Shaping a minibinder for a MerR-like protein

A surface that mixes oily side chains with charged ones poses a chemical problem. Burying hydrocarbon is usually favorable, but taking water away from a charge has a cost. The target here, a MerR-like DNA binding protein from Pedobacter, presents this mixture on a mostly helical site.

The target sequence, which may be one domain of the protein: MENELITIRDYCVNYAIDPSFIQALEESGLIVLTIIDGNKFLHFEQLMEMDRYVHFHYDLEINIEGIDAIMNLLQKVKHMQHEIEHLKTHIHIHEGH

The starting minibinder, 64 residues long: SKELFYDMRGVLSFFKNKGKGDADLVDSLLSSVDIGIADDNFRQTEEFENLVNSVVDLLKEVKE

Modelled complex:
């Protein structure tokens, strides 16, 4: 259980992140925080997504609205990637020997 | 529909205007997007597949 969660306080301190940015991400639906005994935690599974948002915001100076637009585009493009791969698999199956 | 191409153009134009990412790559991707907007059959081409893969790589590796 403890290996699956990191406190938001520790994450922000370790990576020098403004807690207001984390709140904005949560309010926009870009992350989901777990609340235990009044403390907010980030699931380990969300760390890669969080790292991406941090890089967009602090390195590329992209605001929350921009991050949301980029993540929506990434989702659509990844879906199209999977459709292309699926069609290629179907073509090979139907071509049979 | 062309919605995907308009979304790509919006994000790539933002990258171009802010100087984010590799400028030559962003320009090349914008050119491909414009082809896709103009040609209804572009989505059935290898060039579209290349565009899709390149956009994914760009968006995942933007920390450069």
């Amino acid at each position: 259980m403890e290996n699956e969660l990191i406190t938001i306080r520790d994450y922000c301190v370790n990576y020098a992140i403004d807690p207001s940015f984390i709140q904005a991400l949560e309010e926009s639906g870009l992350i989901v925080l777990t609340i235990i005994d009044g403390n907010k935690f980030l699931h380990f599974e969300q760390l890669m997504e969080m790292d991406r948002y941090v890089h967009f915001h602090y390195d590329l100076e992209i605001n929350i609205e921009g991050i949301d637009a980029i993540m929506n585009l990434l989702q659509k493009v990844k879906h199209m990637q999977h459709e292309i791969e699926h069609l290629k698999t179907h073509i090979h199956i139907h071509e049979g020997h | 529909s062309k919605e995907l191409f308009y979304d790509m153009r919006g994000v790539l134009s933002f990258f171009k205007n802010k100087g984010k990412g590799d400028a030559d790559l962003v320009d090349s991707l914008l050119s491909s997007v414009d082809i896709g907007i103009a040609d209804d059959n572009f989505r059935q081409t290898e060039e579209f597949e290349n565009l899709v893969n390149s956009v994914v790589d760009l968006l995942k590796e933007v920390k450069e």

All structures and binding effects here are computed predictions, and none has been measured. Each variant is built on and compared with the current lead, initially the starting design. Every swap is in the binder.

What happens with Glu3 to Asp and Leu4 to Tyr, both in helix 1?

Result: Predicted affinity decreases. One swap shortens an acid and the other adds an aromatic ring. Neither this variant nor the starting design can be placed reliably on the target, so contacts offer no explanation.

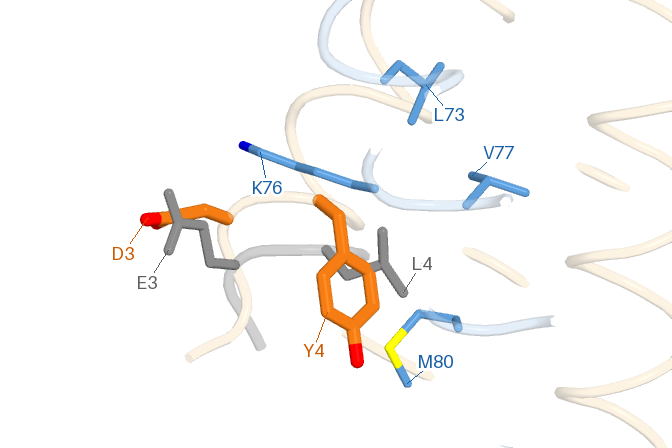
Glu3 to Asp and Leu4 to Tyr, with old side chains gray, new ones orange, and target Leu73, Lys76, Val77 and Met80 blue. These views use one predicted model apiece and draw its polar contacts as dashes; the discussion ignores those that don't recur across predictions.

How about Asp7 to Asn in helix 1, with Lys63 to Arg in helix 3?

Result: The pair lowers predicted affinity. It removes a negative charge at binder position 7 and keeps a positive one at 63, and the binder's placement stays uncertain.

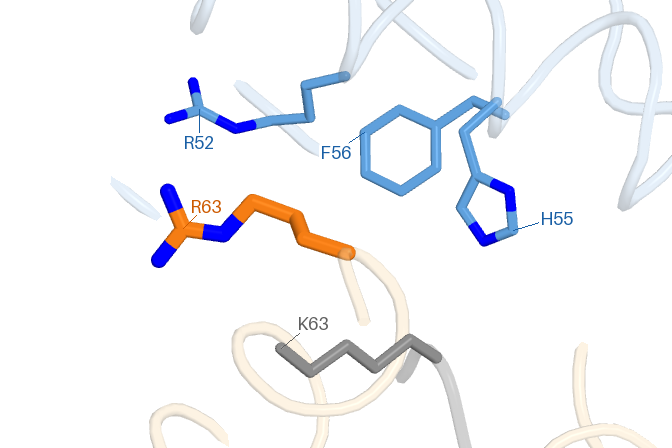
Lys63 to Arg beside target Arg52, His55 and Phe56, with the old binder overlaid on the new pose.

What comes of Arg43 to Tyr in a loop and Glu49 to Gln in helix 3?

Result: Affinity is predicted to fall. Two charged side chains become neutral, but without a dependable structure of the complex, neither can be blamed.

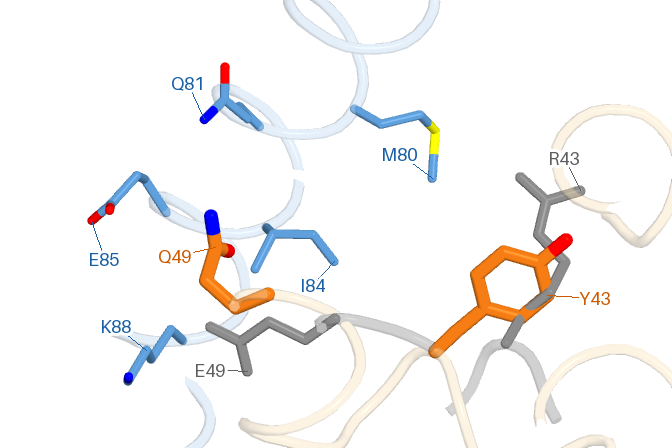
Arg43 to Tyr and Glu49 to Gln, with target Met80, Gln81, Ile84, Glu85 and Lys88.

What if Met8 to Ile in helix 1 accompanies Glu49 to Ile?

Result: Modelled affinity decreases. Isoleucine branches close to the backbone and suits helices less well than either original residue, which may contribute. No clear binding arrangement emerges.

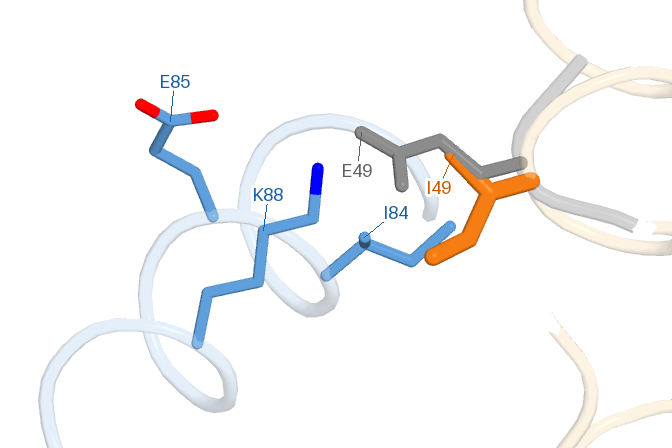
Glu49 to Ile near target Ile84, Glu85 and Lys88.

How does Phe15 to Leu in helix 1 fare with Arg43 to Glu?

Result: Predicted affinity drops. The binder gives up an aromatic ring and reverses a loop charge, but the complex is too uncertain to show which matters.

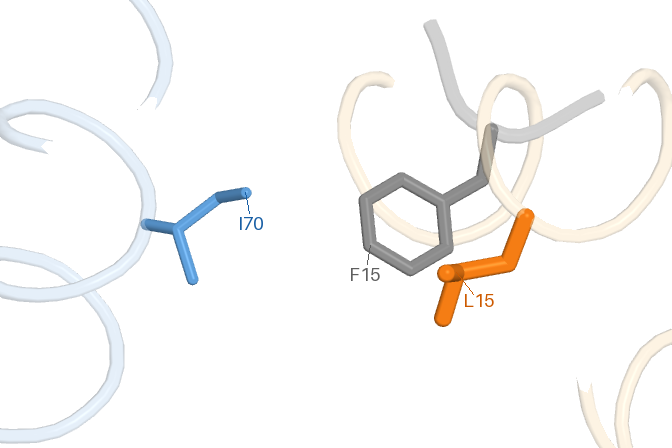
Phe15 to Leu beside target Ile70.

What does Glu49 to Leu do alone?

Result: It decreases predicted affinity, and the binder's position remains unresolved. Leucine is comfortable in helices, so losing the acid is a likelier cause than upsetting the backbone.

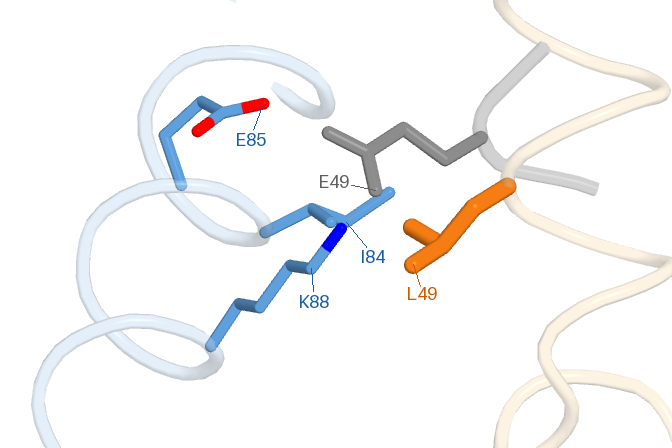
Glu49 to Leu with target Ile84, Glu85 and Lys88.

And Glu49 to Met?

Result: Computed affinity falls here too, again without a trustworthy placement. Every neutral replacement at binder position 49, alone or paired, fares worse, suggesting that the negative charge is useful.

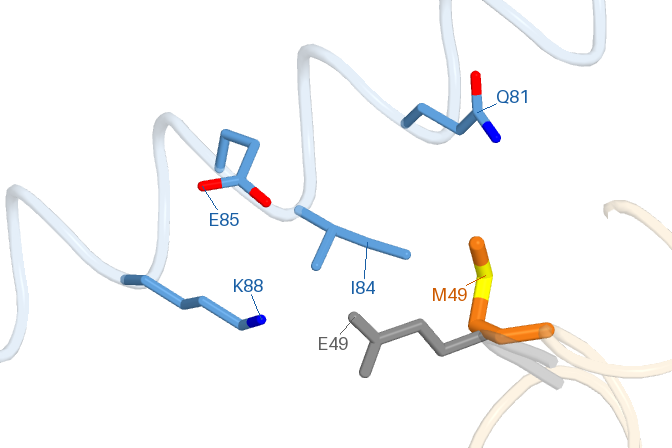
Glu49 to Met with target Gln81, Ile84, Glu85 and Lys88.

What is the effect of Leu4 to Gln?

Result: Predicted affinity declines, with no reliable contacts to interpret. Binder position 4 may prefer an aliphatic side chain to a polar amide, a reading that also fits the earlier tyrosine variant.

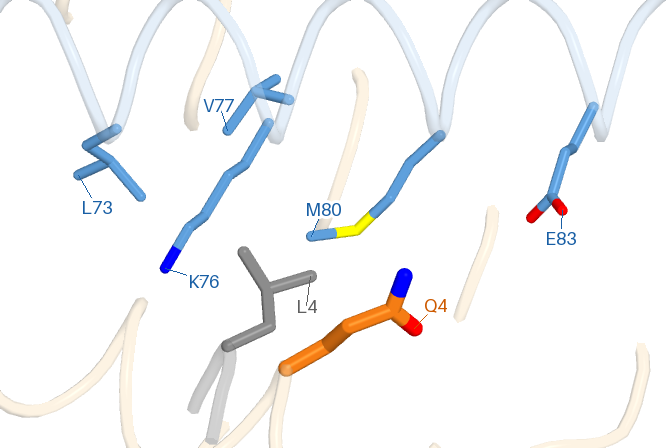
Leu4 to Gln with target Leu73, Lys76, Val77, Met80 and Glu83.

What follows from Val56 to Ala in helix 3 and Glu64 to Gln at the chain's end?

Result: Predicted affinity increases, making this the current lead. The binder now has a well-defined placement, with its Ala56 grazing target Leu74, Val77 and Gln81, and its Gln64 brushing target His55. The smaller alanine may let helix 3 settle closer, though removing the acid could also matter.

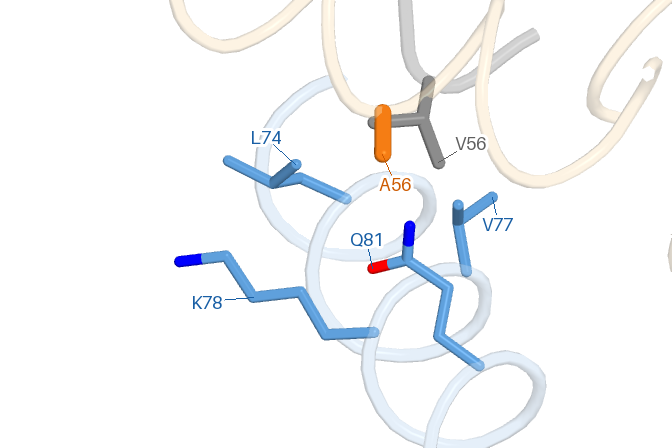
Val56 to Ala facing target Leu74, Val77, Lys78 and Gln81.

How does Val52 to Ile, in helix 3, compare?

Result: Predicted affinity is essentially unchanged, so valine stays. It rests against target Met80, Gln81 and Ile84, while isoleucine keeps only the first two. The extra carbon apparently adds no useful packing.

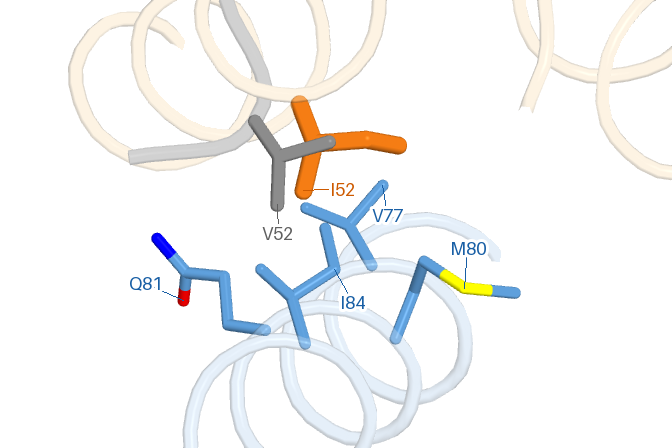
Val52 to Ile among target Val77, Met80, Gln81 and Ile84.

What about Asp7 to Asn together with Val55 to Leu in helix 3?

Result: Modelled affinity decreases, and the placement becomes uncertain. In the current lead, binder Asp7 forms a salt bridge with target Lys76, and binder Val55 lightly contacts target Val77. Asparagine cannot supply that charge pairing, which may explain part of the loss.

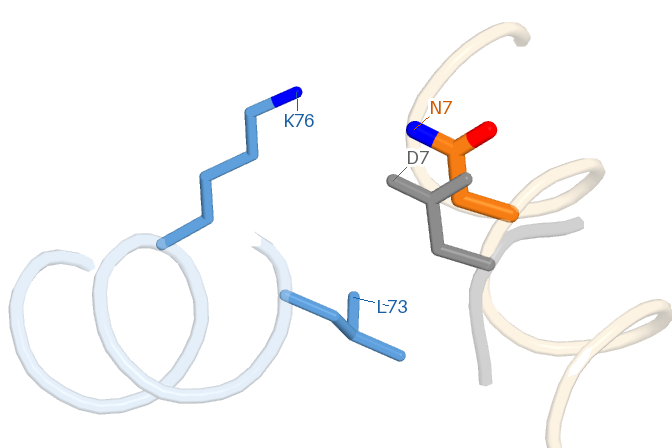
Asp7 to Asn beside target Leu73 and Lys76.

Where do Glu3 to Tyr and Phe15 to Val take the design?

Result: Predicted affinity falls sharply, leaving no dependable arrangement. Tyrosine cannot keep binder Glu3's salt bridge to target Lys76. Binder Phe15 has no consistent target contact in the current lead, but shrinking it might disturb the binder's own packing.

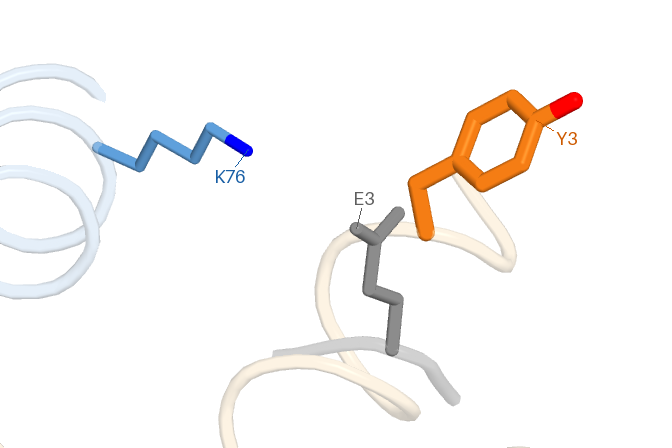
Glu3 to Tyr beside target Lys76.

What happens when Lys18 to Leu in helix 1 joins Val55 to Tyr?

Result: There is a large decrease in predicted affinity, and the binder loses its defined placement. Beforehand, binder Lys18 and Val55 only skim target Glu61 and Val77, respectively. Tyrosine may be too bulky at position 55, as leucine may be, although neither is tested alone.

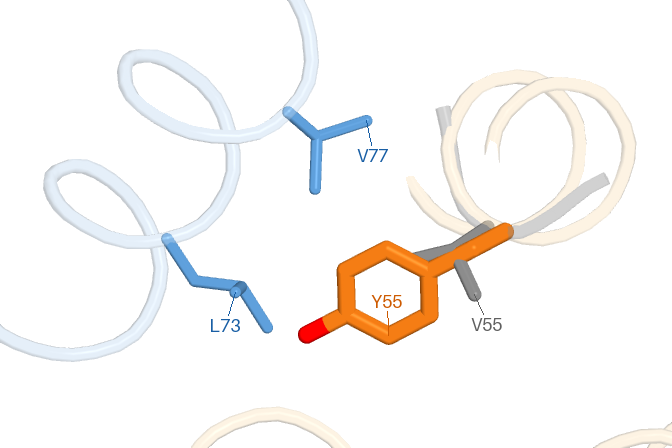
Val55 to Tyr near target Leu73 and Val77, with the variant overlaid on the earlier design's pose.

How do Phe14 to Met in helix 1 and Lys60 to Glu in helix 3 fare?

Result: Predicted affinity rises, and both swaps enter the current lead. Binder Phe14 lies against target Ile62, whereas the flexible methionine also reaches target Gly66 and Ile70. Binder Lys60 makes only glancing contacts, but glutamate packs against target Leu74 and forms a salt bridge with target Lys78. Either swap could drive the gain.

Elsewhere, binder Val11 and Phe15 gain contacts with target Ala69 and Ile70, respectively, and binder Lys18 hydrogen bonds to the backbone of target Glu61. Binder Val62 loses its packing against target Phe56.

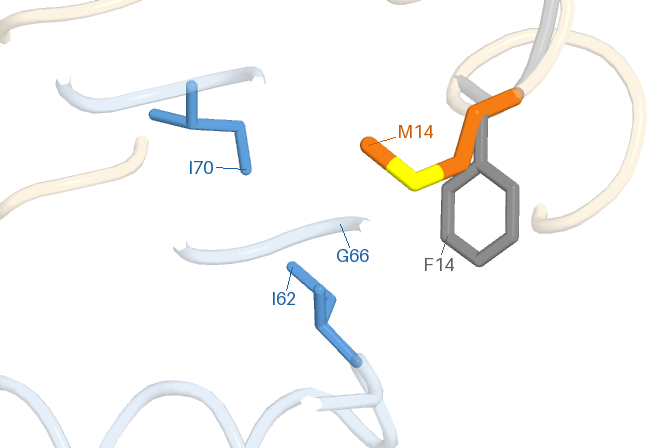
Phe14 to Met with target Ile62, Gly66 and Ile70, the old binder overlaid on the new pose.

What do Glu3 to Asp and Val11 to Leu, both in helix 1, change?

Result: Computed affinity decreases steeply. The shorter acid loses the salt bridge to target Lys76. Leucine keeps valine's contacts with target Ile70 and Leu73 but loses target Ala69. Binder Met14 also lets go of target Gly66 and Ile70, and binder Phe15 of target Ile70, suggesting that even conservative swaps can unseat this helix.

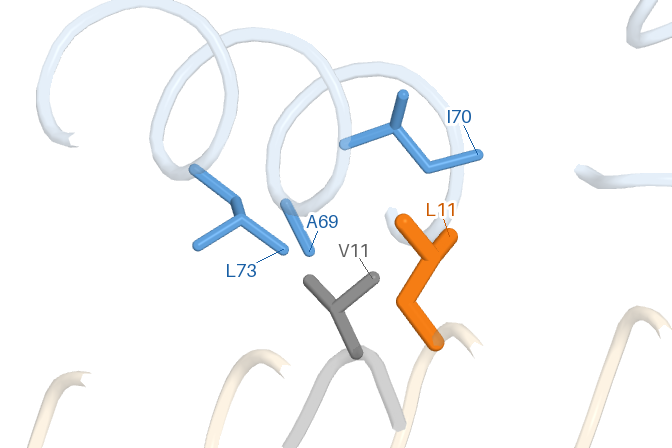
Val11 to Leu facing target Ala69, Ile70 and Leu73.

What does Lys63 to Ala do by itself?

Result: Predicted affinity increases greatly, and this becomes the current lead. The binder's lysine contacts target Arg52, Phe56 and Leu74, holding its positive charge near the arginine's. Alanine still packs against target Arg52 and Phe56, so relief from repulsion is a plausible cause, perhaps helped by smaller size. Binder Val52 also gains contact with target Val77, and binder Val62 adds a backbone hydrogen bond to target His55.

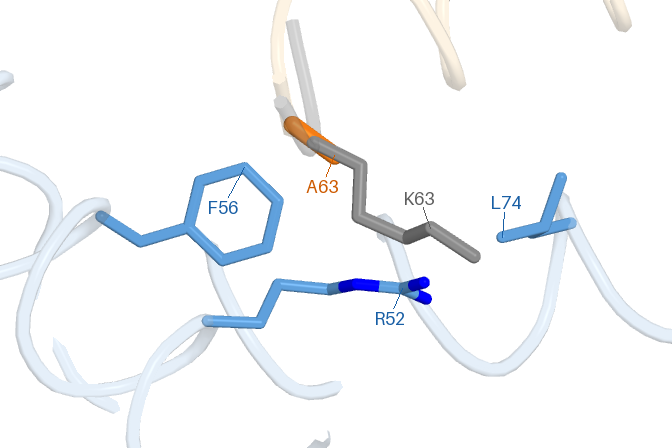
Lys63 to Ala beside target Arg52, Phe56 and Leu74.

How does Glu3 to Gln combine with Ala63 to Tyr?

Result: Affinity is predicted to drop substantially. Glutamine reduces the salt bridge with target Lys76 to a faint touch. Tyrosine adds contact with target Leu74 while binder Glu60 loses its own, hinting at competition for space. Binder Val62 regains target Phe56, evidently without compensating.

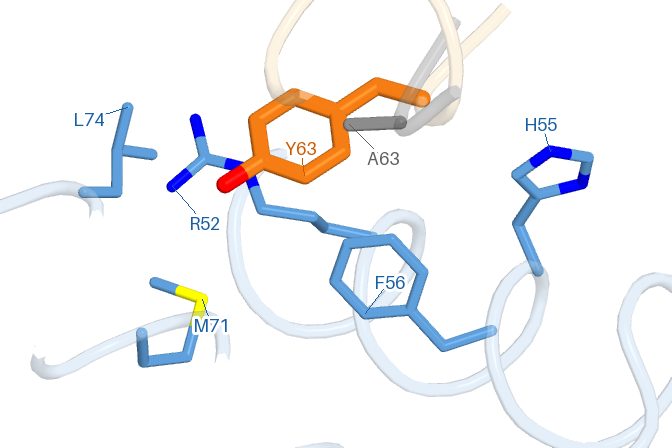
Ala63 to Tyr among target Arg52, His55, Phe56, Met71 and Leu74.

What about Ala56 to Glu with Ala63 to Phe?

Result: Predicted affinity decreases. Glutamate keeps target Val77 and adds contact with target Gln81 and a salt bridge to target Lys78. Phenylalanine keeps target Arg52 and Phe56 and adds target Ile70, Met71 and Leu74. These gains do not explain the decline, though larger side chains may keep helix 3 from seating well.

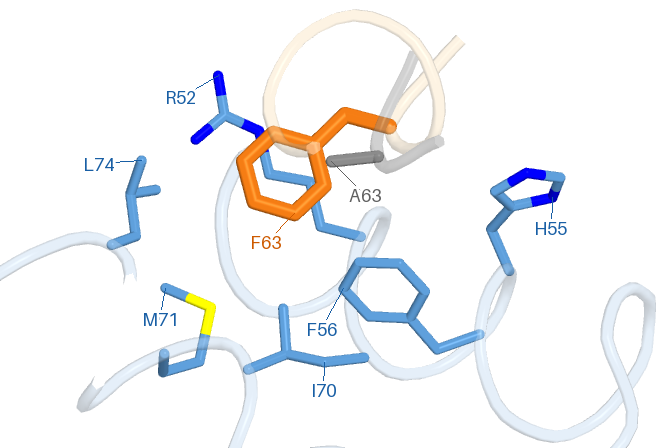
Ala63 to Phe among target Arg52, His55, Phe56, Ile70, Met71 and Leu74.

What comes of two loop swaps, Lys20 to Ile and Gly21 to Ile?

Result: The pair increases predicted affinity and is carried forward. Binder Lys20 contacts target Leu60, while isoleucine covers both target Leu60 and Ile62, plausibly a better match for that oily patch. Binder position 21 has no lasting target contact before or after, but replacing glycine could stiffen the loop, so neither swap gets sole credit.

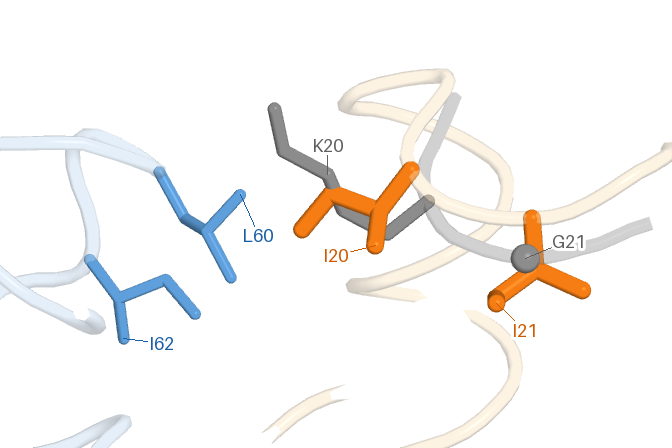
Lys20 to Ile and Gly21 to Ile with target Leu60 and Ile62.

This last variant is the best overall, with predicted affinity far above the start's. It carries Phe14 to Met, Lys20 to Ile, Gly21 to Ile, Val56 to Ala, Lys60 to Glu, Lys63 to Ala and Glu64 to Gln, and its interface is modelled with confidence.

The final sequence: SKELFYDMRGVLSMFKNKGIIDADLVDSLLSSVDIGIADDNFRQTEEFENLVNSVADLLEEVAQ

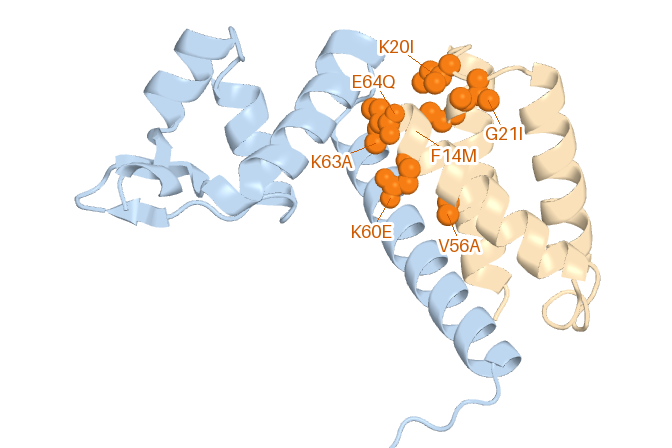
The final complex, with the target pale blue, the binder pale orange and side chains that differ from the start as orange spheres.

The predictions favor a hydrophobic center built from binder helices 1 and 3 and a loop. Binder Met8, Val11, Met14, Phe15 and Ile20 together cover target Leu60, Ile62, Gly66, Ala69, Ile70 and Leu73. Binder Phe48, Val52, Val55 and Leu59 follow the target helix from Leu73 to Ile84.

Around that center, they favor acids facing the target's positive charges: binder Glu3 and Asp7 at target Lys76, binder Glu49 at target Lys88, and binder Glu60 at target Arg52 and Lys78. Binder Lys18, Asn53 and Val62 add hydrogen bonds to target Glu61, Gln81 and His55, respectively.

Small side chains are favored at binder positions 56 and 63, with the clearest evidence at 63. The predictions argue against putting a positive charge beside target Arg52, neutralizing the paired acids, shortening binder Glu3, or adding bulk at binder positions 11, 55, 56 and 63, though most of these cautions rest on swaps tested in pairs.